Antibody Fv design against an Actinomycetota mRNA interferase

Target, an mRNA interferase from Actinomycetota: MTEASQGEVWFCELEPTRGREQAGRRPVAVISVDQLGTGPSGLAIVVPLTTKPQDNPIRPRIDPPEGGLRERSWGLPDMVRSVDRSRLVERWGKLRPGTVEQLSARVRLLIRT

Starting Fv, numbered sequentially along each chain: VH: QVQLQQSRAELARPGASVKMSCKASGYTFTSYAIQWVKQRPGQALEWIGYIRLYSGSTKNNQKFKDKATLTADKSSSTAYMQLSSLTSDDSAVYYCARTTPEESYWGQGTTLTVSS VL: DIVLTQSPAILSVTPGDSVSLSCRASQSVENRLHWYQQRSHESPRLLITYTSFLLSGIPSRFSGNGSGTDFTLNINSVETEDFGMYFCQQDLNSPITFGGGTKLEIK

Modelled complex:
Amino acid sequence: MTEASQGEVWFCELEPTRGREQAGRRPVAVISVDQLGTGPSGLAIVVPLTTKPQDNPIRPRIDPPEGGLRERSWGLPDMVRSVDRSRLVERWGKLRPGTVEQLSARVRLLIRT
Amino acid sequence: QVQLQQSRAELARPGASVKMSCKASGYTFTSYAIQWVKQRPGQALEWIGYIRLYSGSTKNNQKFKDKATLTADKSSSTAYMQLSSLTSDDSAVYYCARTTPEESYWGQGTTLTVSS
Amino acid sequence: DIVLTQSPAILSVTPGDSVSLSCRASQSVENRLHWYQQRSHESPRLLITYTSFLLSGIPSRFSGNGSGTDFTLNINSVETEDFGMYFCQQDLNSPITFGGGTKLEIK
Repeated sequence: MTEASQGEVWFCELEPTRGREQAGRRPVAVISVDQLGTGPSGLAIVVPLTTKPQDNPIRPRIDPPEGGLRERSWGLPDMVRSVDRSRLVERWGKLRPGTVEQLSARVRLLIRT
Repeated sequence: QVQLQQSRAELARPGASVKMSCKASGYTFTSYAIQWVKQRPGQALEWIGYIRLYSGSTKNNQKFKDKATLTADKSSSTAYMQLSSLTSDDSAVYYCARTTPEESYWGQGTTLTVSS
Repeated sequence: DIVLTQSPAILSVTPGDSVSLSCRASQSVENRLHWYQQRSHESPRLLITYTSFLLSGIPSRFSGNGSGTDFTLNINSVETEDFGMYFCQQDLNSPITFGGGTKLEIK
């Protein structure tokens, strides 16, 4: 059973159905608290990362070697999602706390009431 | 505690094959790739290749394409490297390793001696 | 293949000296240059990734700098446990390659 700690970067199978293991794989940053990612729910809350250049200020840039990233990447807080931890297939590294805070703050900005 | 425990030293004849093991403990085996590295006495390290454990896919240095075969057994958390058609140039210490930007773990090495 | 040339081959120093080890790449490796230490009869130990990022637990007397083709590993005030071999390694291009090493030995 995979555990997901806050700040970890994982290669993740984001495509939906059972049996389609290769489609839609990309790195994600775990932003959920450790209690969720090690708890009984089997879930983690993640922000996907992309290498496609972003000029949107809500999408922060993250450079190698942070998180074990191989290429310059951008976090996509507006695509935050919950995933089953079984979708986290390979751990690449861990983000600095400040980077996690940036991602989390931008998610909070988008869901404020 | 993360540990990579490699199999014992091997003595082989030219033309034979040998299969070395790298047993992982202290972490989720499929969550990290395993790399293999060769070191002859007094020489540089040479990268052989890696295996991604979640999929079983491999990438090999072309120099070792026909020499080294990388496999794994998920149920025993063990990676394997088979060396074929041994020559004296294959005499070396072979390491397995698991590396991320914040952590690097190496096995203790397996010494292979190929003597005629 | 990218060739990494390390100099000097042997560096003899007294504990307390500060030293710099050179690694030159045959073509640009950008910042994808990593440094390993190997003591006698031990496995390699990764010290620095991506030119200048120290791994957890590596003493701050180690530092790295450079870019492109020219890279340096610095050891401020060498300690007795620092003697051994040092290798650079690139992973920009396949195959991954290592330098021939610099032996740091006691004078």

All structures and changes in binding came from prediction, and none was measured.

1. The first step made the replacement F53H in light CDR-L2, where Phe53 had rested against target Pro65. Predicted affinity fell sharply, and the starting design remained the reference. The variant could not be placed reliably on the target. Aromatic rings stack well on proline, and the smaller, more polar histidine was probably a poor substitute.

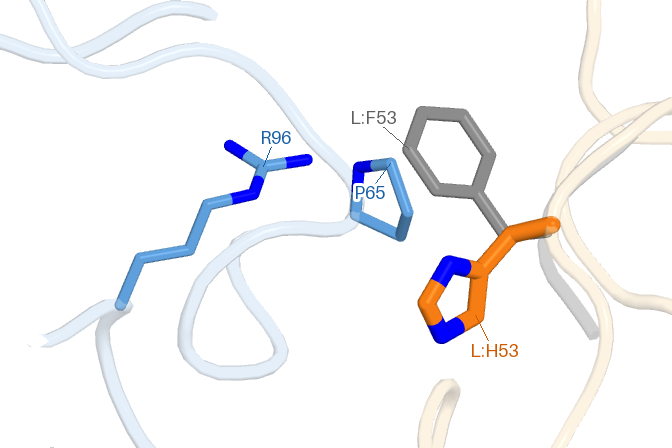
Light F53H overlaid on the reference pose near target Pro65 and Arg96, with the old side chain gray, the new one orange and target residues blue. The close-ups each come from a single predicted structure, whose polar contacts are dashed; the text counts only contacts that most of the models share.

2. Heavy T100V in CDR-H3 was paired with light F53L. Heavy Thr100 had grazed target Arg91 and Trp92, while light Phe53 lay on target Pro65. The pair came out behind in the prediction and was dropped. Val100 only brushed Arg91, and Leu53 held no lasting contact. Losing the ring against the proline was a plausible cause, although the valine may have contributed.

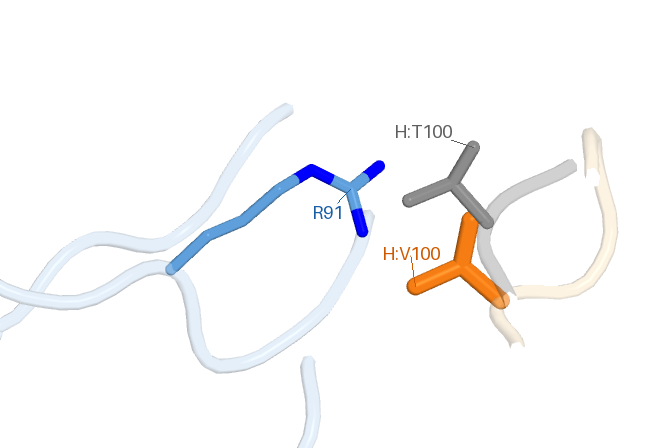
Heavy T100V beside target Arg91, with the reference binder overlaid on the new pose.

3. Two neighbours in heavy CDR-H1 changed, T30S and S31H. Thr30 had skimmed target Val89, and Ser31 had packed against target Trp10 and shared a backbone hydrogen bond with target Arg91. Predicted affinity rose, making this design the reference. Ser30 behaved much as threonine had, while His31 kept the serine's contacts and also reached target Thr2. The larger side chain may have covered more surface, but neither replacement was tested alone.

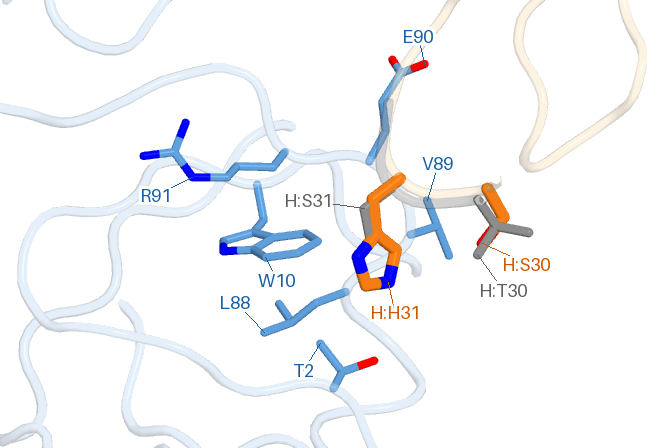
Heavy T30S and S31H with target Thr2, Trp10, Val89 and Arg91.

4. This step combined heavy R52L in CDR-H2 with light D91S in CDR-L3. Both old residues had formed salt bridges, heavy Arg52 with target Glu90 and light Asp91 with target Arg70. The variant was far inferior by the score and was discarded. No dependable binding pose emerged. Neither leucine nor serine can pair charges, so the loss of one or both bridges was the likely cause.

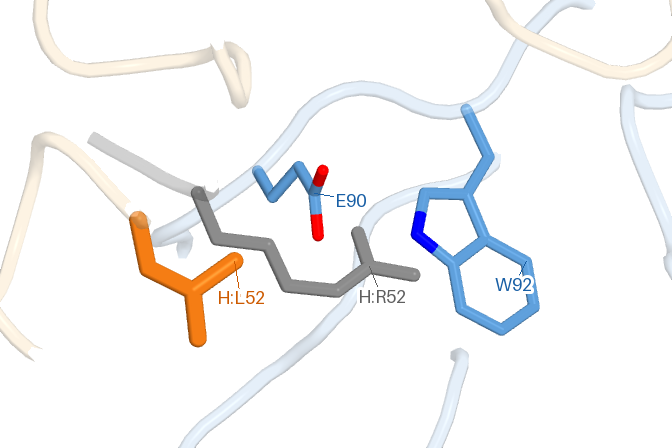
Heavy R52L next to target Glu90 and Trp92.

5. The heavy chain received Y32K and Y54D. Tyr32 in CDR-H1 had leaned on target Arg91, and Tyr54 in CDR-H2 had covered Phe11, Val89 and Glu90 on the target's strands. The design came out far behind in the prediction, and the reference stood. Its placement was uncertain. Each replacement removed a ring and could have brought like charges together, lysine near Arg91 and aspartate near Glu90.

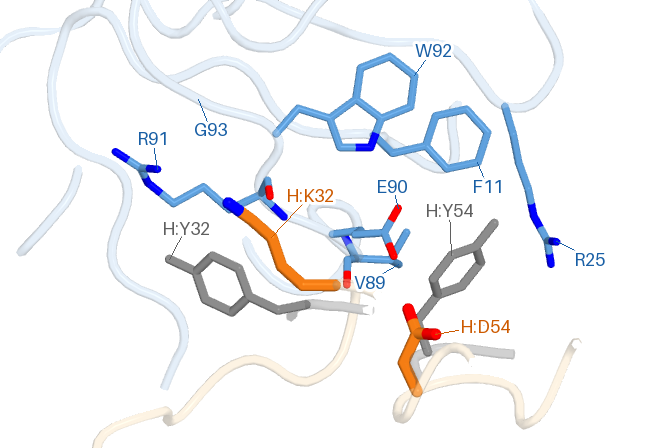
Heavy Y32K and Y54D overlaid on the reference pose, with target Phe11, Val89, Glu90 and Arg91.

6. Heavy Y32I and light F53W altered the rings that had met target Arg91 and Pro65, respectively. Predicted affinity fell steeply, and neither was kept. The modelled complex was too uncertain to show contacts. Isoleucine lacks the flat face that suits an arginine, and tryptophan may have been too bulky, but their effects could not be separated.

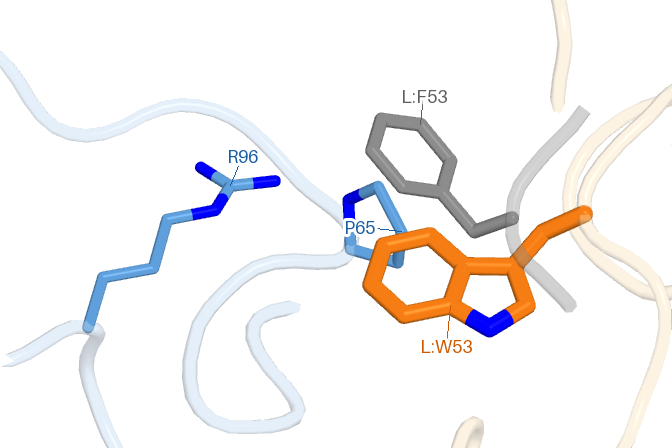
Light F53W with target Pro65 and Arg96.

7. Next came heavy H31M with light F53D. Heavy His31 had touched target Thr2 and Trp10 and bonded to the Arg91 backbone; light Phe53 had covered target Pro65. By the score the result was far inferior, so it was set aside. Met31 retained only the backbone bond, Asp53 found no stable partner, and the binder shifted. Heavy Pro101 left target Pro65 and Gly68. Heavy Arg52 traded its salt bridge for packing on target Glu90 and Trp92 and a hydrogen bond to the Gly68 backbone. Weaker ring packing on either chain may have allowed the slide.

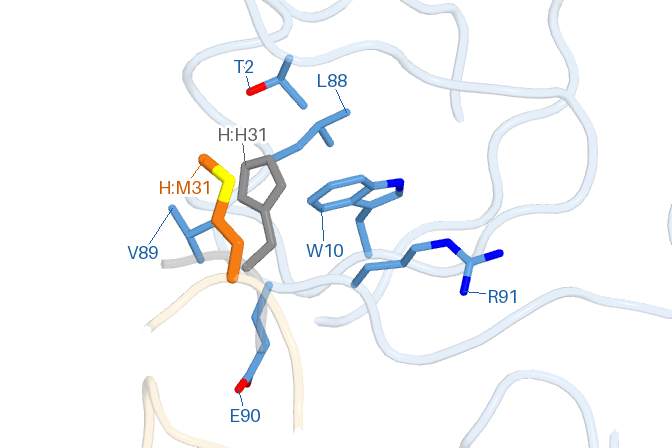
Heavy H31M among target Thr2, Trp10 and Arg91.

8. Heavy Y32K was tried with light Y50V. Heavy Tyr32 had lain along target Arg91, and light Tyr50 in CDR-L2 had sat against target Pro64 and Pro65. The pair finished far behind in the prediction and was not adopted. No convincing pose was found. Valine probably covered the prolines less well than a ring, and lysine may have been repelled by Arg91.

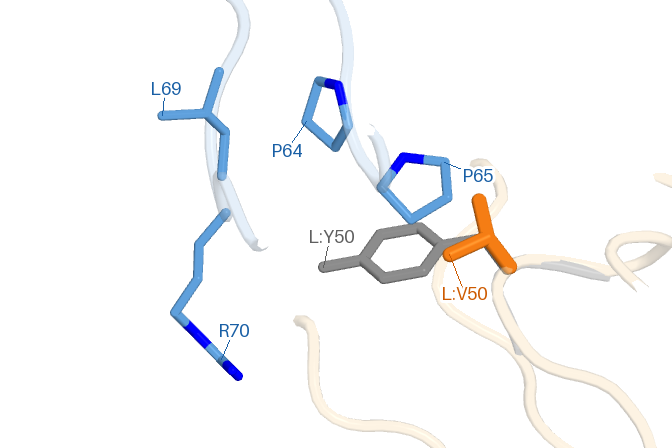
Light Y50V overlaid on the reference pose near target Pro64, Pro65 and Arg70.

9. The replacements here were heavy S30N and light Y50K. Heavy Ser30 had only just reached target Val89, whereas light Tyr50 had packed on target Pro64 and Pro65. A large fall in predicted affinity left the reference unchanged. The variant had no well-defined position. A flexible, charged lysine facing nonpolar proline rings seemed the likelier problem, though the asparagine could not be cleared.

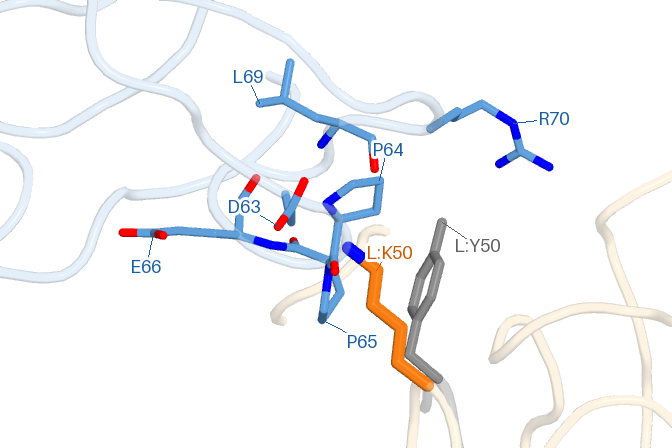
Light Y50K overlaid on the reference pose, with target Pro64, Pro65 and Arg70.

10. Heavy Y32R and T100S were made together. Tyr32 had rested on target Arg91, and Thr100 had lightly touched target Arg91 and Trp92. This design was much inferior by the score and was dropped. Its contacts could not be assigned with confidence. A second arginine beside Arg91 may have been unfavorable, and the serine's share was unknown.

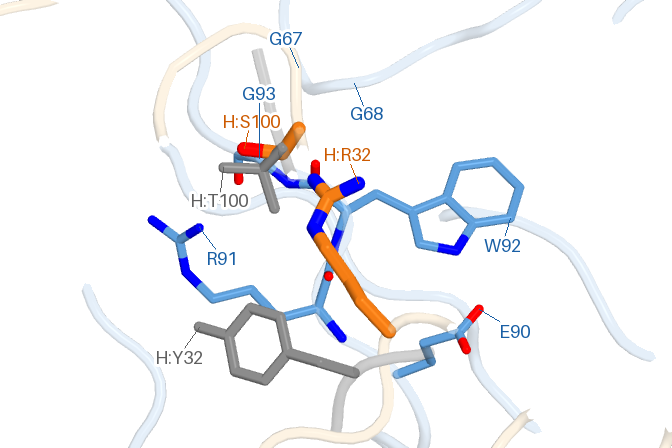
Heavy Y32R and T100S overlaid on the reference pose near target Arg91 and Trp92.

11. Heavy A33M in CDR-H1 accompanied light R32Y in CDR-L1. Heavy Ala33 had grazed target Glu90. Light Arg32 had packed against target Arg70 and bonded to its backbone, despite their like charges. Predicted affinity was about unchanged, and the reference was retained. Met33 still only brushed Glu90, and light Tyr32 kept the backbone bond. Relief from repulsion may have offset the lost packing.

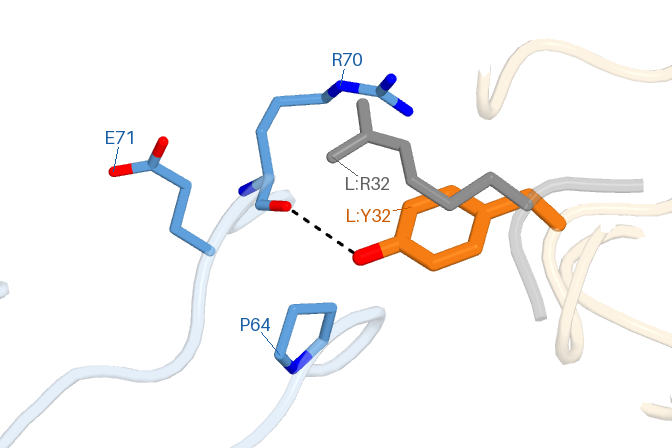
Light R32Y with target Pro64, Arg70 and Glu71.

12. This step introduced heavy A33I and Y54R. Ala33 had made slight contact with target Glu90, and Tyr54 had lain across target Phe11, Val89 and Glu90. The variant came out far behind in the prediction and was rejected. It yielded no trustworthy pose. Although arginine could in principle pair with Glu90, the largely nonpolar patch probably suited a ring better. The branched isoleucine may also have crowded its surroundings.

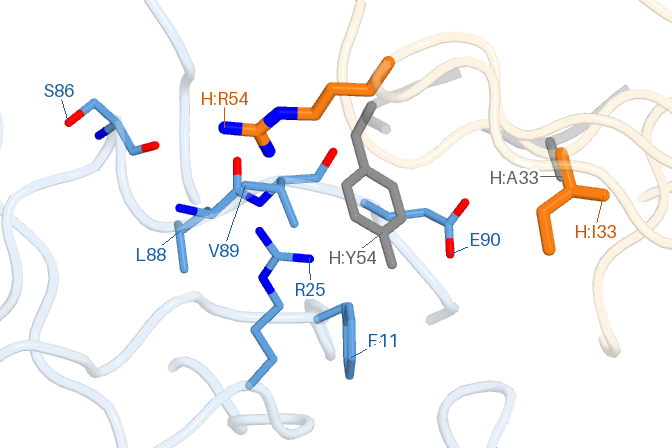
Heavy A33I and Y54R overlaid on the reference pose, with target Phe11, Arg25, Val89 and Glu90.

13. A single replacement, heavy R52K, changed the residue that had formed a salt bridge with target Glu90. It was superior by the score and became the reference. Lys52 preserved the bridge, and heavy Pro101 gained packing against target Arg70. The shorter side chain may have let the Fv settle more closely while keeping the charge pair.

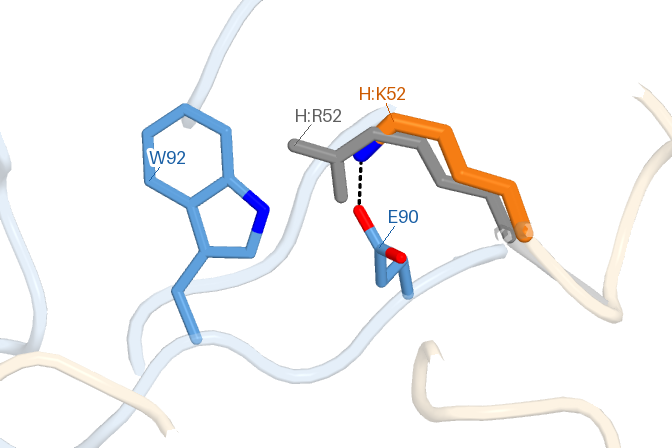
Heavy R52K beside target Glu90 and Trp92.

14. Heavy E102Q in CDR-H3 was combined with light E30R in CDR-L1. Heavy Glu102 had packed on target Gly67 and Gly68 and bonded to their backbones and that of Lys94. Light Glu30 had no persistent target contact. Predicted affinity rose, and both replacements entered the reference. Gln102 kept the packing and the bonds to Gly68 and Lys94. Arg30 made no steady contact either, but nearby light Arg32 gained a salt bridge with target Glu71. A neutral amide may have suited the backbone better, or removing Glu30 may have freed Arg32 to pair with the target.

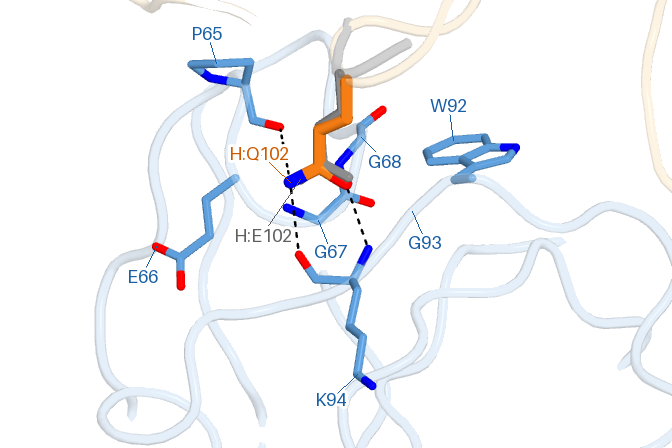
Heavy E102Q with target Gly67, Gly68 and Lys94.

15. Heavy Y54F and light Y50V followed. Heavy Tyr54 had covered target Phe11, Val89 and Glu90. Light Tyr50 by now packed on target Pro64, Pro65 and Arg70 and bonded to the Arg70 backbone. The design was far inferior by the score and was not kept. Phe54 held the same contacts, but Val50 reached only the prolines, and light Arg32 also lost its bond to the Arg70 backbone. These losses pointed to the valine, without excluding a role for the hydroxyl of Tyr54.

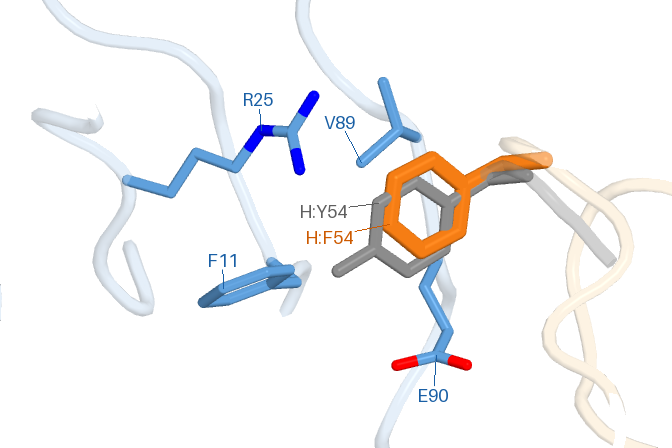
Heavy Y54F against target Phe11, Val89 and Glu90.

16. Position 32 changed on both chains, as heavy Y32N and light R32Y. Heavy Tyr32 had leaned on target Arg91. Light Arg32 had sat near the like charge of target Arg70, bonded to its backbone and paired with target Glu71. Predicted affinity fell a long way, and the reference stayed. No reliable complex was obtained. Light R32Y had been tolerated in step 11, which cast suspicion on the loss of the heavy-chain ring, although it now also removed a salt bridge.

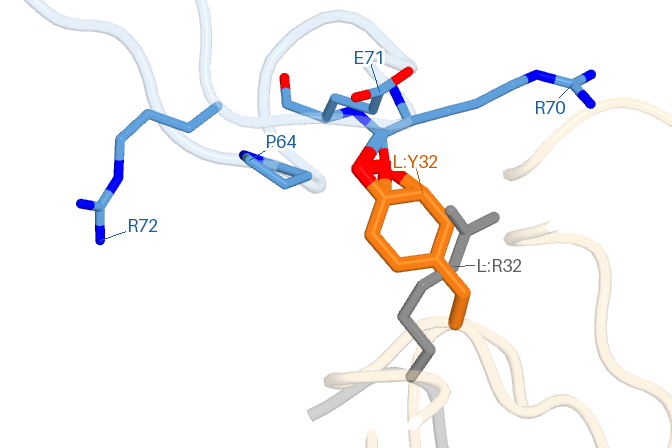
Light R32Y near target Arg70, Glu71 and Arg72.

17. Heavy A33S was made with light F53Y. Heavy Ala33 had skimmed target Glu90, and light Phe53 had rested on target Pro65. The pair came out about level in the prediction and was not carried forward. Ser33 formed a hydrogen bond with Glu90, and Tyr53 maintained the proline contact. The new bond brought no evident benefit, perhaps because it merely replaced one to water.

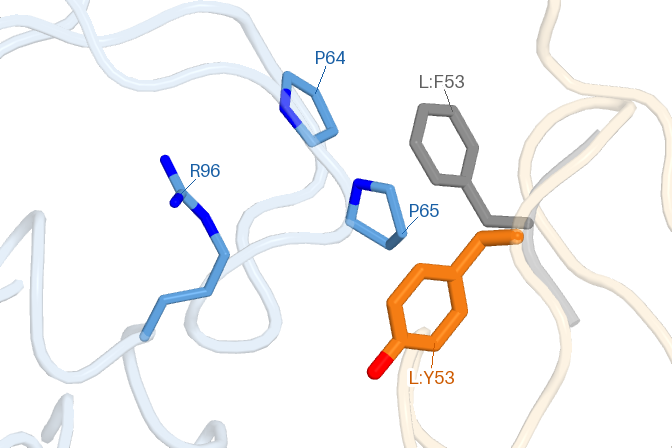
Light F53Y with target Pro64, Pro65 and Arg96.

The best design overall was the reference from step 14, carrying heavy T30S, S31H, R52K and E102Q and light E30R. It came out far ahead of the start in the prediction, with a confidently modelled interface.

Final Fv: VH: QVQLQQSRAELARPGASVKMSCKASGYTFSHYAIQWVKQRPGQALEWIGYIKLYSGSTKNNQKFKDKATLTADKSSSTAYMQLSSLTSDDSAVYYCARTTPQESYWGQGTTLTVSS VL: DIVLTQSPAILSVTPGDSVSLSCRASQSVRNRLHWYQQRSHESPRLLITYTSFLLSGIPSRFSGNGSGTDFTLNINSVETEDFGMYFCQQDLNSPITFGGGTKLEIK

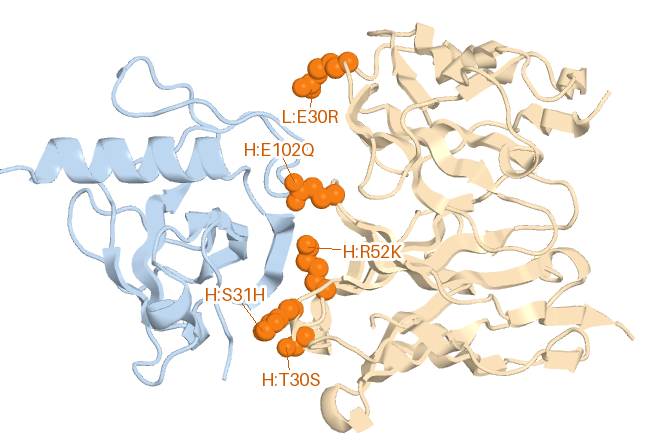
The whole final complex, with the target pale blue, the binder pale orange and side chains that differ from the start as orange spheres.

On the target's strands, the predictions favored heavy-chain rings and a charge pair. His31 lay on target Thr2 and Trp10, Tyr32 on target Arg91, and Tyr54 on target Phe11, Val89 and Glu90. Heavy position 52 supplied a positive charge for Glu90, with lysine preferred over arginine.

On the target loop from Pro64 to Glu71, they favored flat surfaces and backbone hydrogen bonds. Light Tyr50 covered the prolines and reached the Arg70 backbone, while phenylalanine or tyrosine suited light position 53. Heavy Pro101 and Gln102 fitted against the same loop around its glycines. Light Arg32 and Asp91 paired with target Glu71 and Arg70, respectively.

The predictions argued against histidine at light 53, against removing the bridges to target Glu90 and Arg70 together, and against charged or other nonaromatic side chains at heavy 31, 32 and 54 or light 50 and 53. Most of that evidence came from paired replacements, so the pattern was firmer than any single assignment. The favored designs kept the aromatic contacts and adjusted the polar and charged residues around them.